Side-chain swaps in an antibody against a Lentilactobacillus CSD domain-containing protein

The target, a CSD domain-containing protein from Lentilactobacillus: MLYGKVKTYNAKNGFGFISQDRGDDLFFFKNAFHGEDYAKIVPGVRVGYVVVEGQKGPQAAKGKLLPKRVNNCIQNGIFVEYNY

The starting antibody Fv, numbered sequentially along each chain: VH: QVQLVESGGGVVRPGRSLRLSCAASGFTSNNGSYNWVRQAPGKGLEWVAYIGALGITKYYRDSVKGRFTISRDDSKNTLYLQMNSLRTEDTAVYYCARASWYLDKSTGEPQAYEVWGLGTTVTVSS VL: DIVMTQSPLSLSVTPGEPASISCRSSQSVVNSNGNTFLDWYLQKPGHSPQLLIYLVSNRASGVPDRFSGSGSGTEYTLKISRVEAEDVGVYYCMQSVSDSYTFGQGTKLEIK

All structures and outcomes here are computed predictions, and none has been measured.

1. Is the heavy-chain S33E + W101N mutant a better binder than the starting design?

Prediction: No, it is expected to be far poorer. Originally, heavy-chain S33 hydrogen-bonds to the backbone of target Q55 and G57, while W101 lies against target F27, F29, K56 and G57. The mutant cannot be placed reliably, perhaps because it loses a large ring, crowds the serine's site, or both. The start remains the working design.

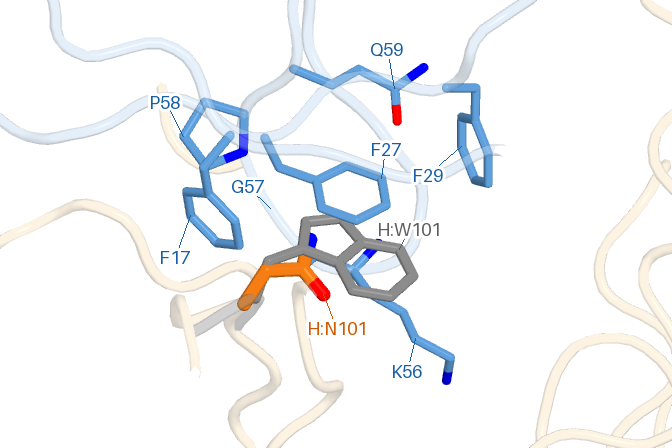
Heavy-chain W101N laid onto the earlier pose, with the old side chain gray, the new one orange and target residues, including F27, F29 and K56, blue. Dashes in these pictures mark polar contacts in a single prediction; the discussion ignores those that don't recur across predictions.

2. Would heavy-chain I56T + A99S strengthen the grip on the target?

Prediction: No, modelled binding stays roughly where it was. Heavy-chain T56 keeps the backbone hydrogen bond to target E53 and adds one through its hydroxyl, while S99 rests against target K56 as the alanine does. The extra bond brings no evident gain, and neither swap is kept.

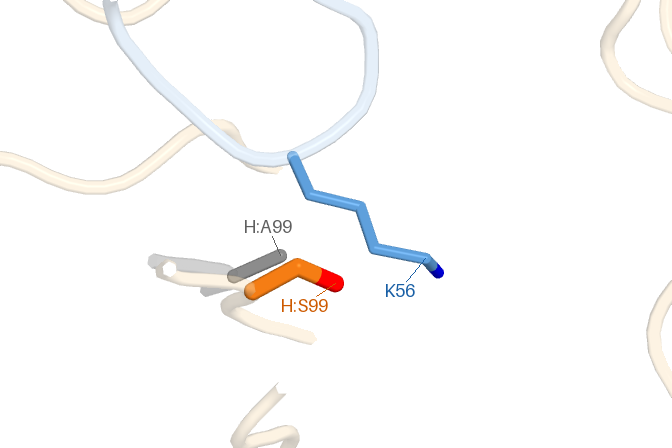
Heavy-chain A99S beside target K56.

3. Is binding diminished in the heavy-chain W101Y + light-chain Y54T mutant?

Prediction: Yes, predicted binding is greatly diminished, and no dependable pose emerges. Light-chain Y54 only grazes target F15 and K56, whereas heavy-chain W101 covers a broad patch. Shrinking the tryptophan is therefore the likelier cause, though the swaps are not tested apart. Both are dropped.

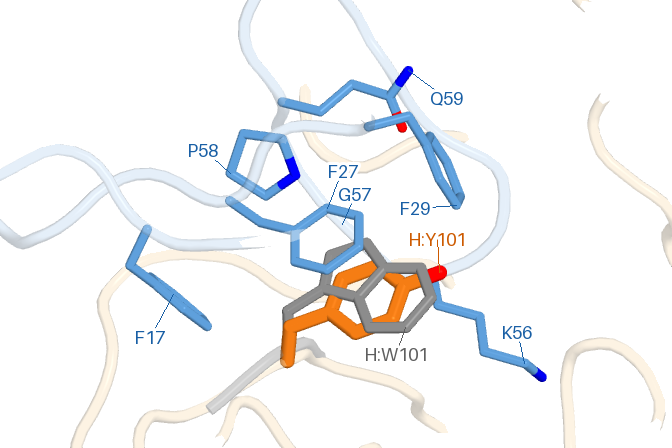
Heavy-chain W101Y with target F17, F27, F29 and K56.

4. Does heavy-chain I56K + light-chain N33D make a better binder than the working design?

Prediction: Yes, it is the better binder in the model. The contacts do not explain why: heavy-chain position 56 still bonds through its backbone to target E53, as light-chain position 33 does to target N31. The new charges may help at longer range. Both swaps enter the working design.

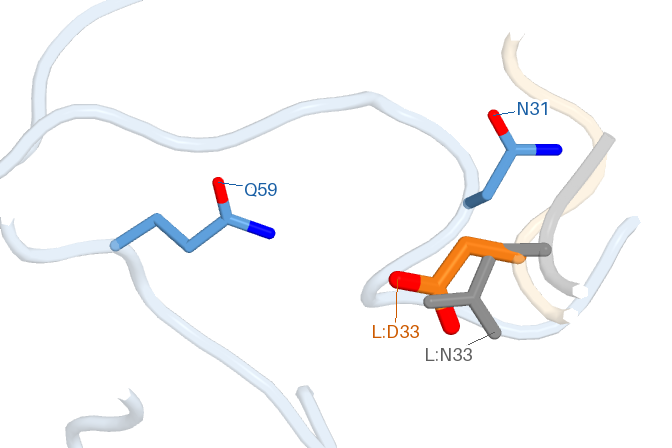
Light-chain N33D near target N31 and Q59.

5. Would heavy-chain S33L + light-chain D33N tighten the antibody's hold?

Prediction: No, the computed hold weakens sharply, leaving the pose uncertain. Leucine at heavy-chain position 33 is bulkier than serine and has no hydroxyl to offer the target backbone. The light-chain swap merely restores a starting residue, so suspicion falls mainly on the leucine. The working design stands.

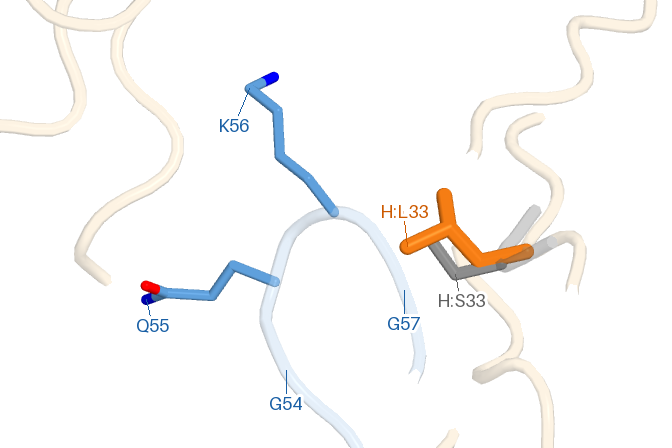
Heavy-chain S33L beside target G54, Q55, K56 and G57.

6. Does light-chain N35W + Y54F diminish binding?

Prediction: Yes, binding is expected to fall. Light-chain N35 touches target F29, and W35 also reaches target G14 and N31, hydrogen-bonding to the latter. Light-chain F54 settles against target F15, which the tyrosine only brushes. These added contacts leave the decline unexplained, and the pair is set aside.

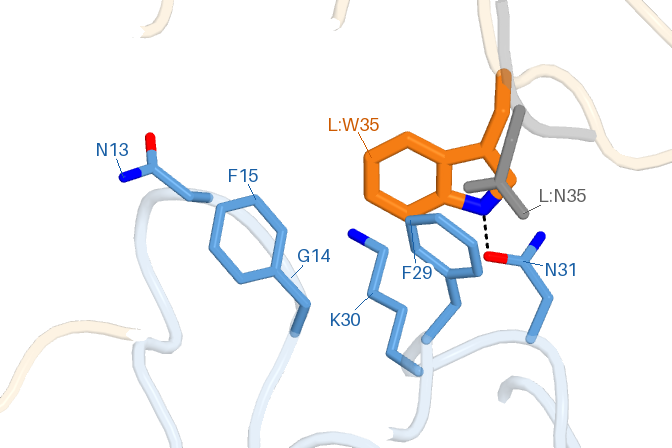
Light-chain N35W with target G14, F15, F29 and N31.

7. Is the heavy-chain P110T + light-chain N35D mutant an improvement on the working design?

Prediction: No, it is modelled as a much poorer binder, with no trustworthy placement. Heavy-chain P110 normally nestles against target F15, G16, F17 and F27, and light-chain N35 against target F29. A hydroxyl and a negative charge plausibly suit this aromatic face badly, but either could be responsible. Neither swap is retained.

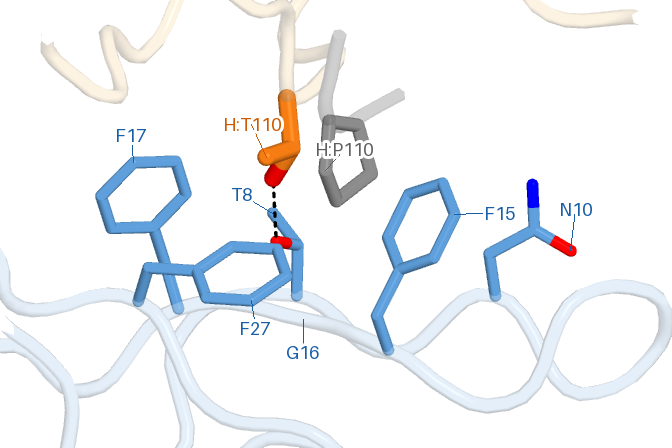
Heavy-chain P110T among target F15, G16, F17 and F27.

8. Would heavy-chain E109Q + light-chain N31D strengthen binding?

Prediction: No, computed binding hardly moves. Heavy-chain Q109 hydrogen-bonds to target N10 as the glutamate does, and also leans on it, suggesting that this contact needs no charge. Light-chain D31 gives up a marginal touch on target Q55. The working design is unchanged.

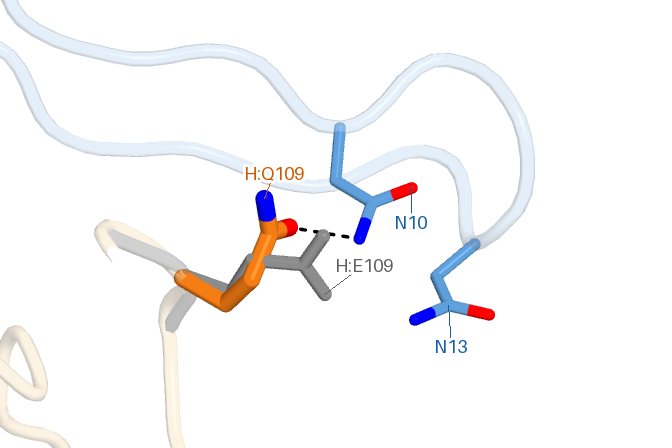
Heavy-chain E109Q near target N10 and N13.

9. Is binding reduced in the heavy-chain Y50E + light-chain Y101H mutant?

Prediction: Yes, the predicted loss is large, and the mutant's contacts cannot be read with confidence. Beforehand, heavy-chain Y50 hydrogen-bonds to the backbone of target G54 and lies against target Q55, which light-chain Y101 scarcely reaches. One possible cause is the new acid near target E53. Both swaps are discarded.

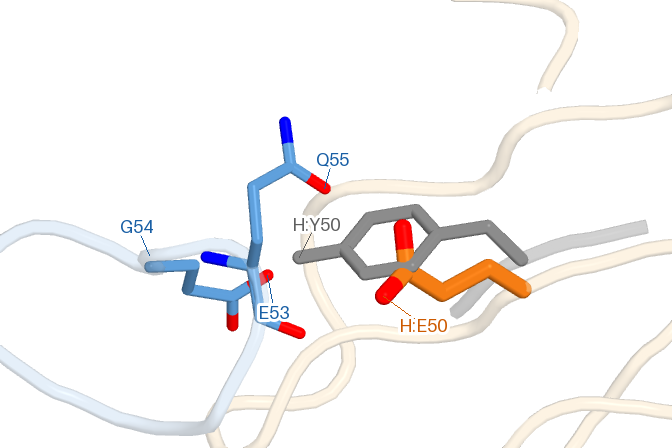
Heavy-chain Y50E beside target E53, G54 and Q55.

10. Does the heavy-chain L103R + light-chain F37H mutant bind better than the working design?

Prediction: No, it is expected to bind less well. Heavy-chain R103 keeps the leucine's contacts with target K7, T8 and F17 and gains a salt bridge to D25, but repulsion from K7 may offset that. Light-chain H37 still meets target Q55 but loses F29. Neither swap goes forward.

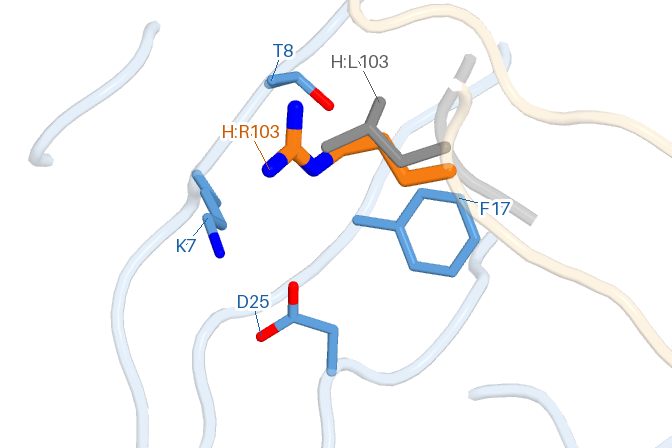
Heavy-chain L103R with target K7, T8, F17 and D25.

11. Would heavy-chain Y50T + light-chain F37L give a firmer grip?

Prediction: No, the modelled grip is about the same. Heavy-chain T50 makes no lasting target contact, and light-chain L37 keeps target Q55 but loses F29. New packing by heavy-chain T57 on target E53 and light-chain S96 on target Q55 may compensate. Neither ring seems essential, so their removal alone is unlikely to explain mutants 9 and 10. The working design stays as it is.

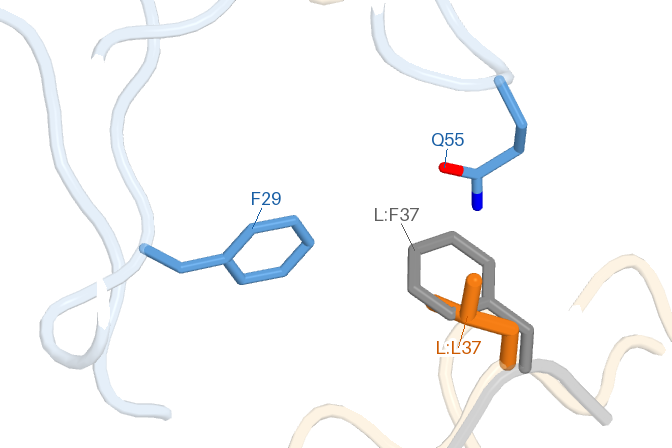
Light-chain F37L with target F29 and Q55.

12. Is binding diminished by heavy-chain S100Q + W101L?

Prediction: Yes, computed binding drops steeply, with no settled pose. In the working design, both positions form backbone-to-backbone hydrogen bonds with target K56. Leucine is hydrophobic but probably too small to replace the tryptophan across target F27 and F29, although the glutamine may also contribute. The pair is rejected.

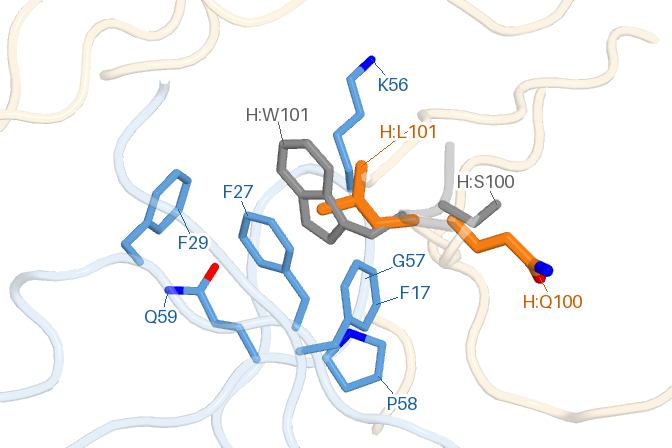
Heavy-chain S100Q + W101L near target F27, F29, K56 and G57.

13. Is the heavy-chain K56S + L103Y mutant a better binder than the working design?

Prediction: No, the two are predicted to be on par. Heavy-chain Y103 covers target K7, T8 and F17, as leucine does. Heavy-chain positions 55 and 56 lose their backbone bonds to target E53, while heavy-chain A53 and G108 gain bonds to target E53 and T8, respectively. Gains and losses may cancel, and neither swap is adopted.

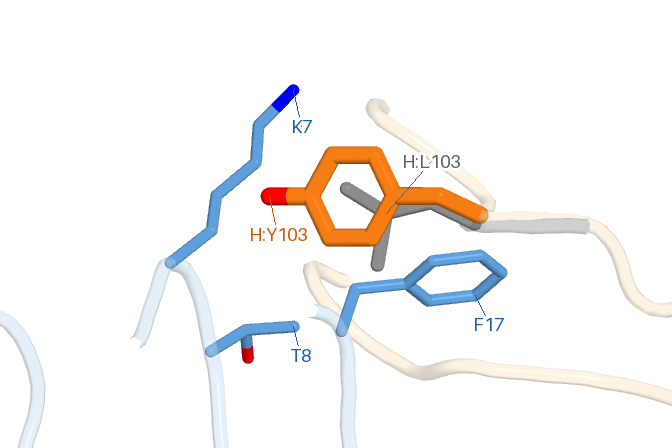
Heavy-chain L103Y beside target K7, T8 and F17.

14. Would heavy-chain S33F + E109D strengthen the hold on the target?

Prediction: No, the expected hold is far weaker, and the pose is unreliable. Aspartate shortens the side chain that reaches target N10, while phenylalanine removes the hydroxyl that bonds to the target backbone. Every larger replacement for heavy-chain S33 accompanies a large loss, suggesting a tight site, though each comes with a second swap. The working design is retained.

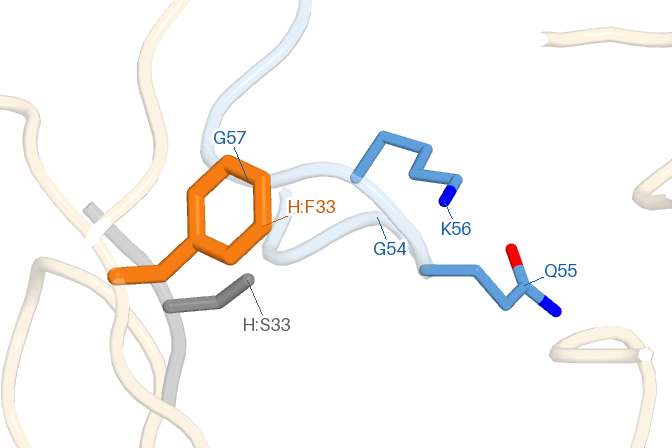
Heavy-chain S33F with target G54, Q55, K56 and G57.

15. Does heavy-chain Y102G + light-chain D39F lessen binding?

Prediction: Yes, modelled binding falls greatly, and no convincing complex forms. Light-chain D39 makes a salt bridge with target K56 that phenylalanine cannot, whereas heavy-chain Y102 only skims target F17. The lost charge pair is the more plausible cause. This mutant is not carried forward.

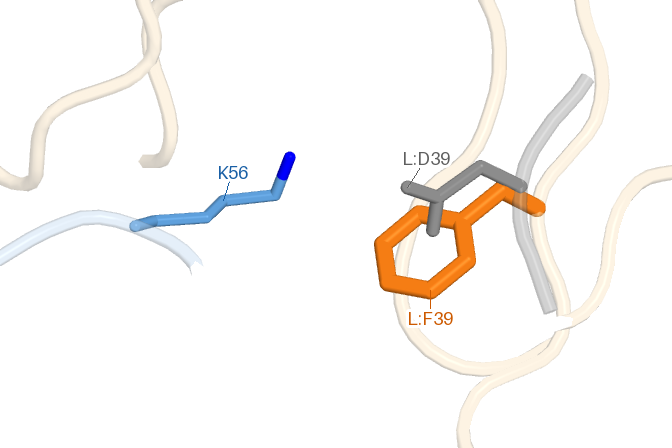
Light-chain D39F beside target K56.

16. Does heavy-chain L54F + Y102G yield a better binder than the working design?

Prediction: Yes, it is predicted to be far better. Heavy-chain L54 contacts only target E53, while F54 keeps that backbone bond and spreads across target V51, V52, E53 and P58. Heavy-chain G102 remains marginal to target F17, and heavy-chain S100 and W101 lose their backbone bonds to target K56. The ring's wider packing probably drives the gain, though glycine may help by loosening the loop. The result also points to light-chain D39F as the trouble in mutant 15. Both new swaps join the working design.

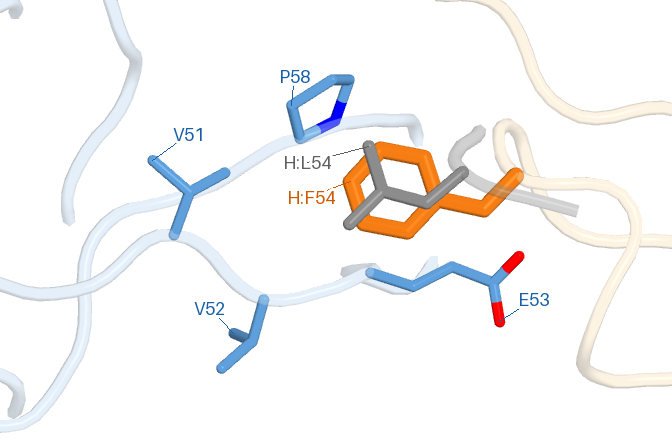
Heavy-chain L54F with target V51, V52, E53 and P58.

17. Would heavy-chain N31Y + F54W tighten the grip?

Prediction: No, the computed grip is much weaker. Heavy-chain Y31 touches target P58 as the asparagine does. Heavy-chain W54 keeps target V51, V52 and E53 but loses P58, and heavy-chain P110 parts from target N10. The larger ring at position 54 may fit less well, although the tyrosine could share the blame. Neither swap is kept.

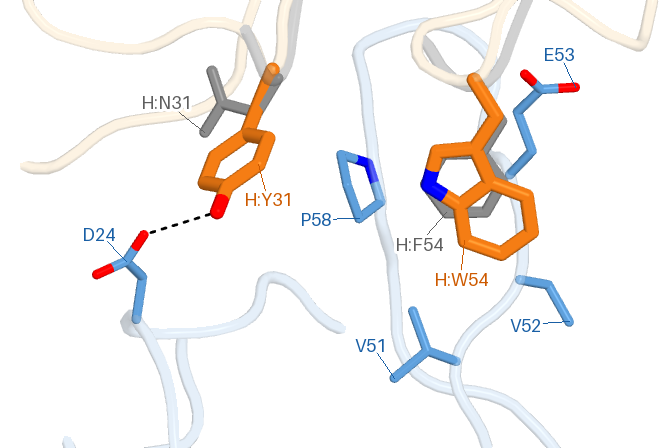
Heavy-chain N31Y + F54W near target V51, V52, E53 and P58.

18. Is binding diminished in the heavy-chain F54Y + W101Y mutant?

Prediction: Yes, it is expected to be greatly diminished. Heavy-chain Y54 keeps target E53 and P58 but loses V51 and V52, perhaps because its hydroxyl suits the valines poorly. Heavy-chain Y101 retains target F17, F27 and K56 but no longer reaches F29, and heavy-chain K56 loses its backbone bond to target E53. The working design stands.

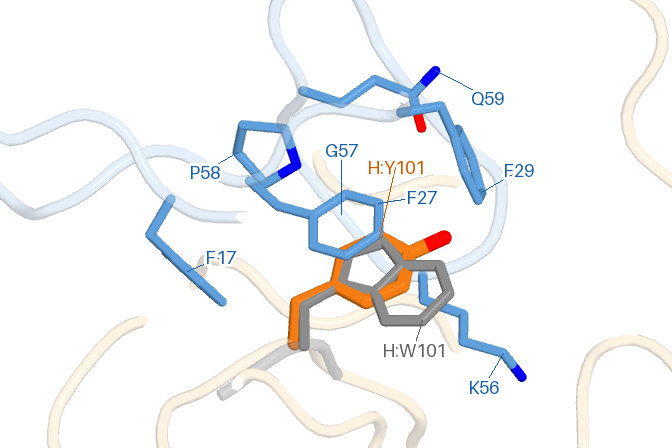
Heavy-chain W101Y among target F17, F27, F29 and K56.

The best design overall is mutant 16, which carries heavy-chain L54F + I56K + Y102G and light-chain N33D. It is predicted to bind far better than the start, with moderate confidence in the modelled interface.

Its sequence: VH: QVQLVESGGGVVRPGRSLRLSCAASGFTSNNGSYNWVRQAPGKGLEWVAYIGAFGKTKYYRDSVKGRFTISRDDSKNTLYLQMNSLRTEDTAVYYCARASWGLDKSTGEPQAYEVWGLGTTVTVSS VL: DIVMTQSPLSLSVTPGEPASISCRSSQSVVNSDGNTFLDWYLQKPGHSPQLLIYLVSNRASGVPDRFSGSGSGTEYTLKISRVEAEDVGVYYCMQSVSDSYTFGQGTKLEIK

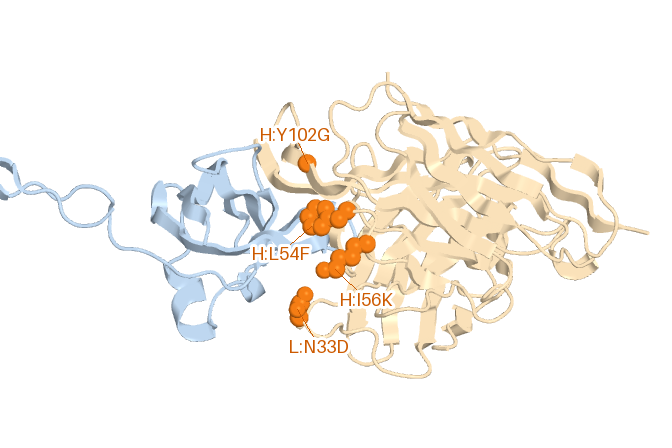
The whole final complex, with the target pale blue, the binder pale orange and side chains that differ from the start as orange spheres.

What does this target want from a binder? The predictions favor broad hydrophobic cover of its exposed phenylalanines, with heavy-chain W101 over target F17, F27 and F29, and heavy-chain P110 against target F15 and F17. At the patch formed by target V51, V52, E53 and P58, designs with phenylalanine at heavy-chain position 54 fare better than those with leucine, tyrosine or tryptophan. Since the swaps come in pairs, these single-position preferences are inferences.

Among polar contacts, the predictions favor a small serine at heavy-chain position 33 against the backbone of target Q55, and acids at light-chain D39 and the untested heavy-chain E114 to pair with target K56. The backbone of heavy-chain residues 54 to 57 holds target E53, and heavy-chain K56 and light-chain D33 help as a pair. There appears to be room for threonine at heavy-chain 50, tyrosine at heavy-chain 103, glutamine at heavy-chain 109 and leucine at light-chain 37.

The predictions argue against shrinking heavy-chain W101, enlarging heavy-chain S33, or replacing heavy-chain P110 or light-chain D39. More tentatively, they discourage placing like charges near target K7 or E53. Extra contacts alone do not ensure stronger predicted binding.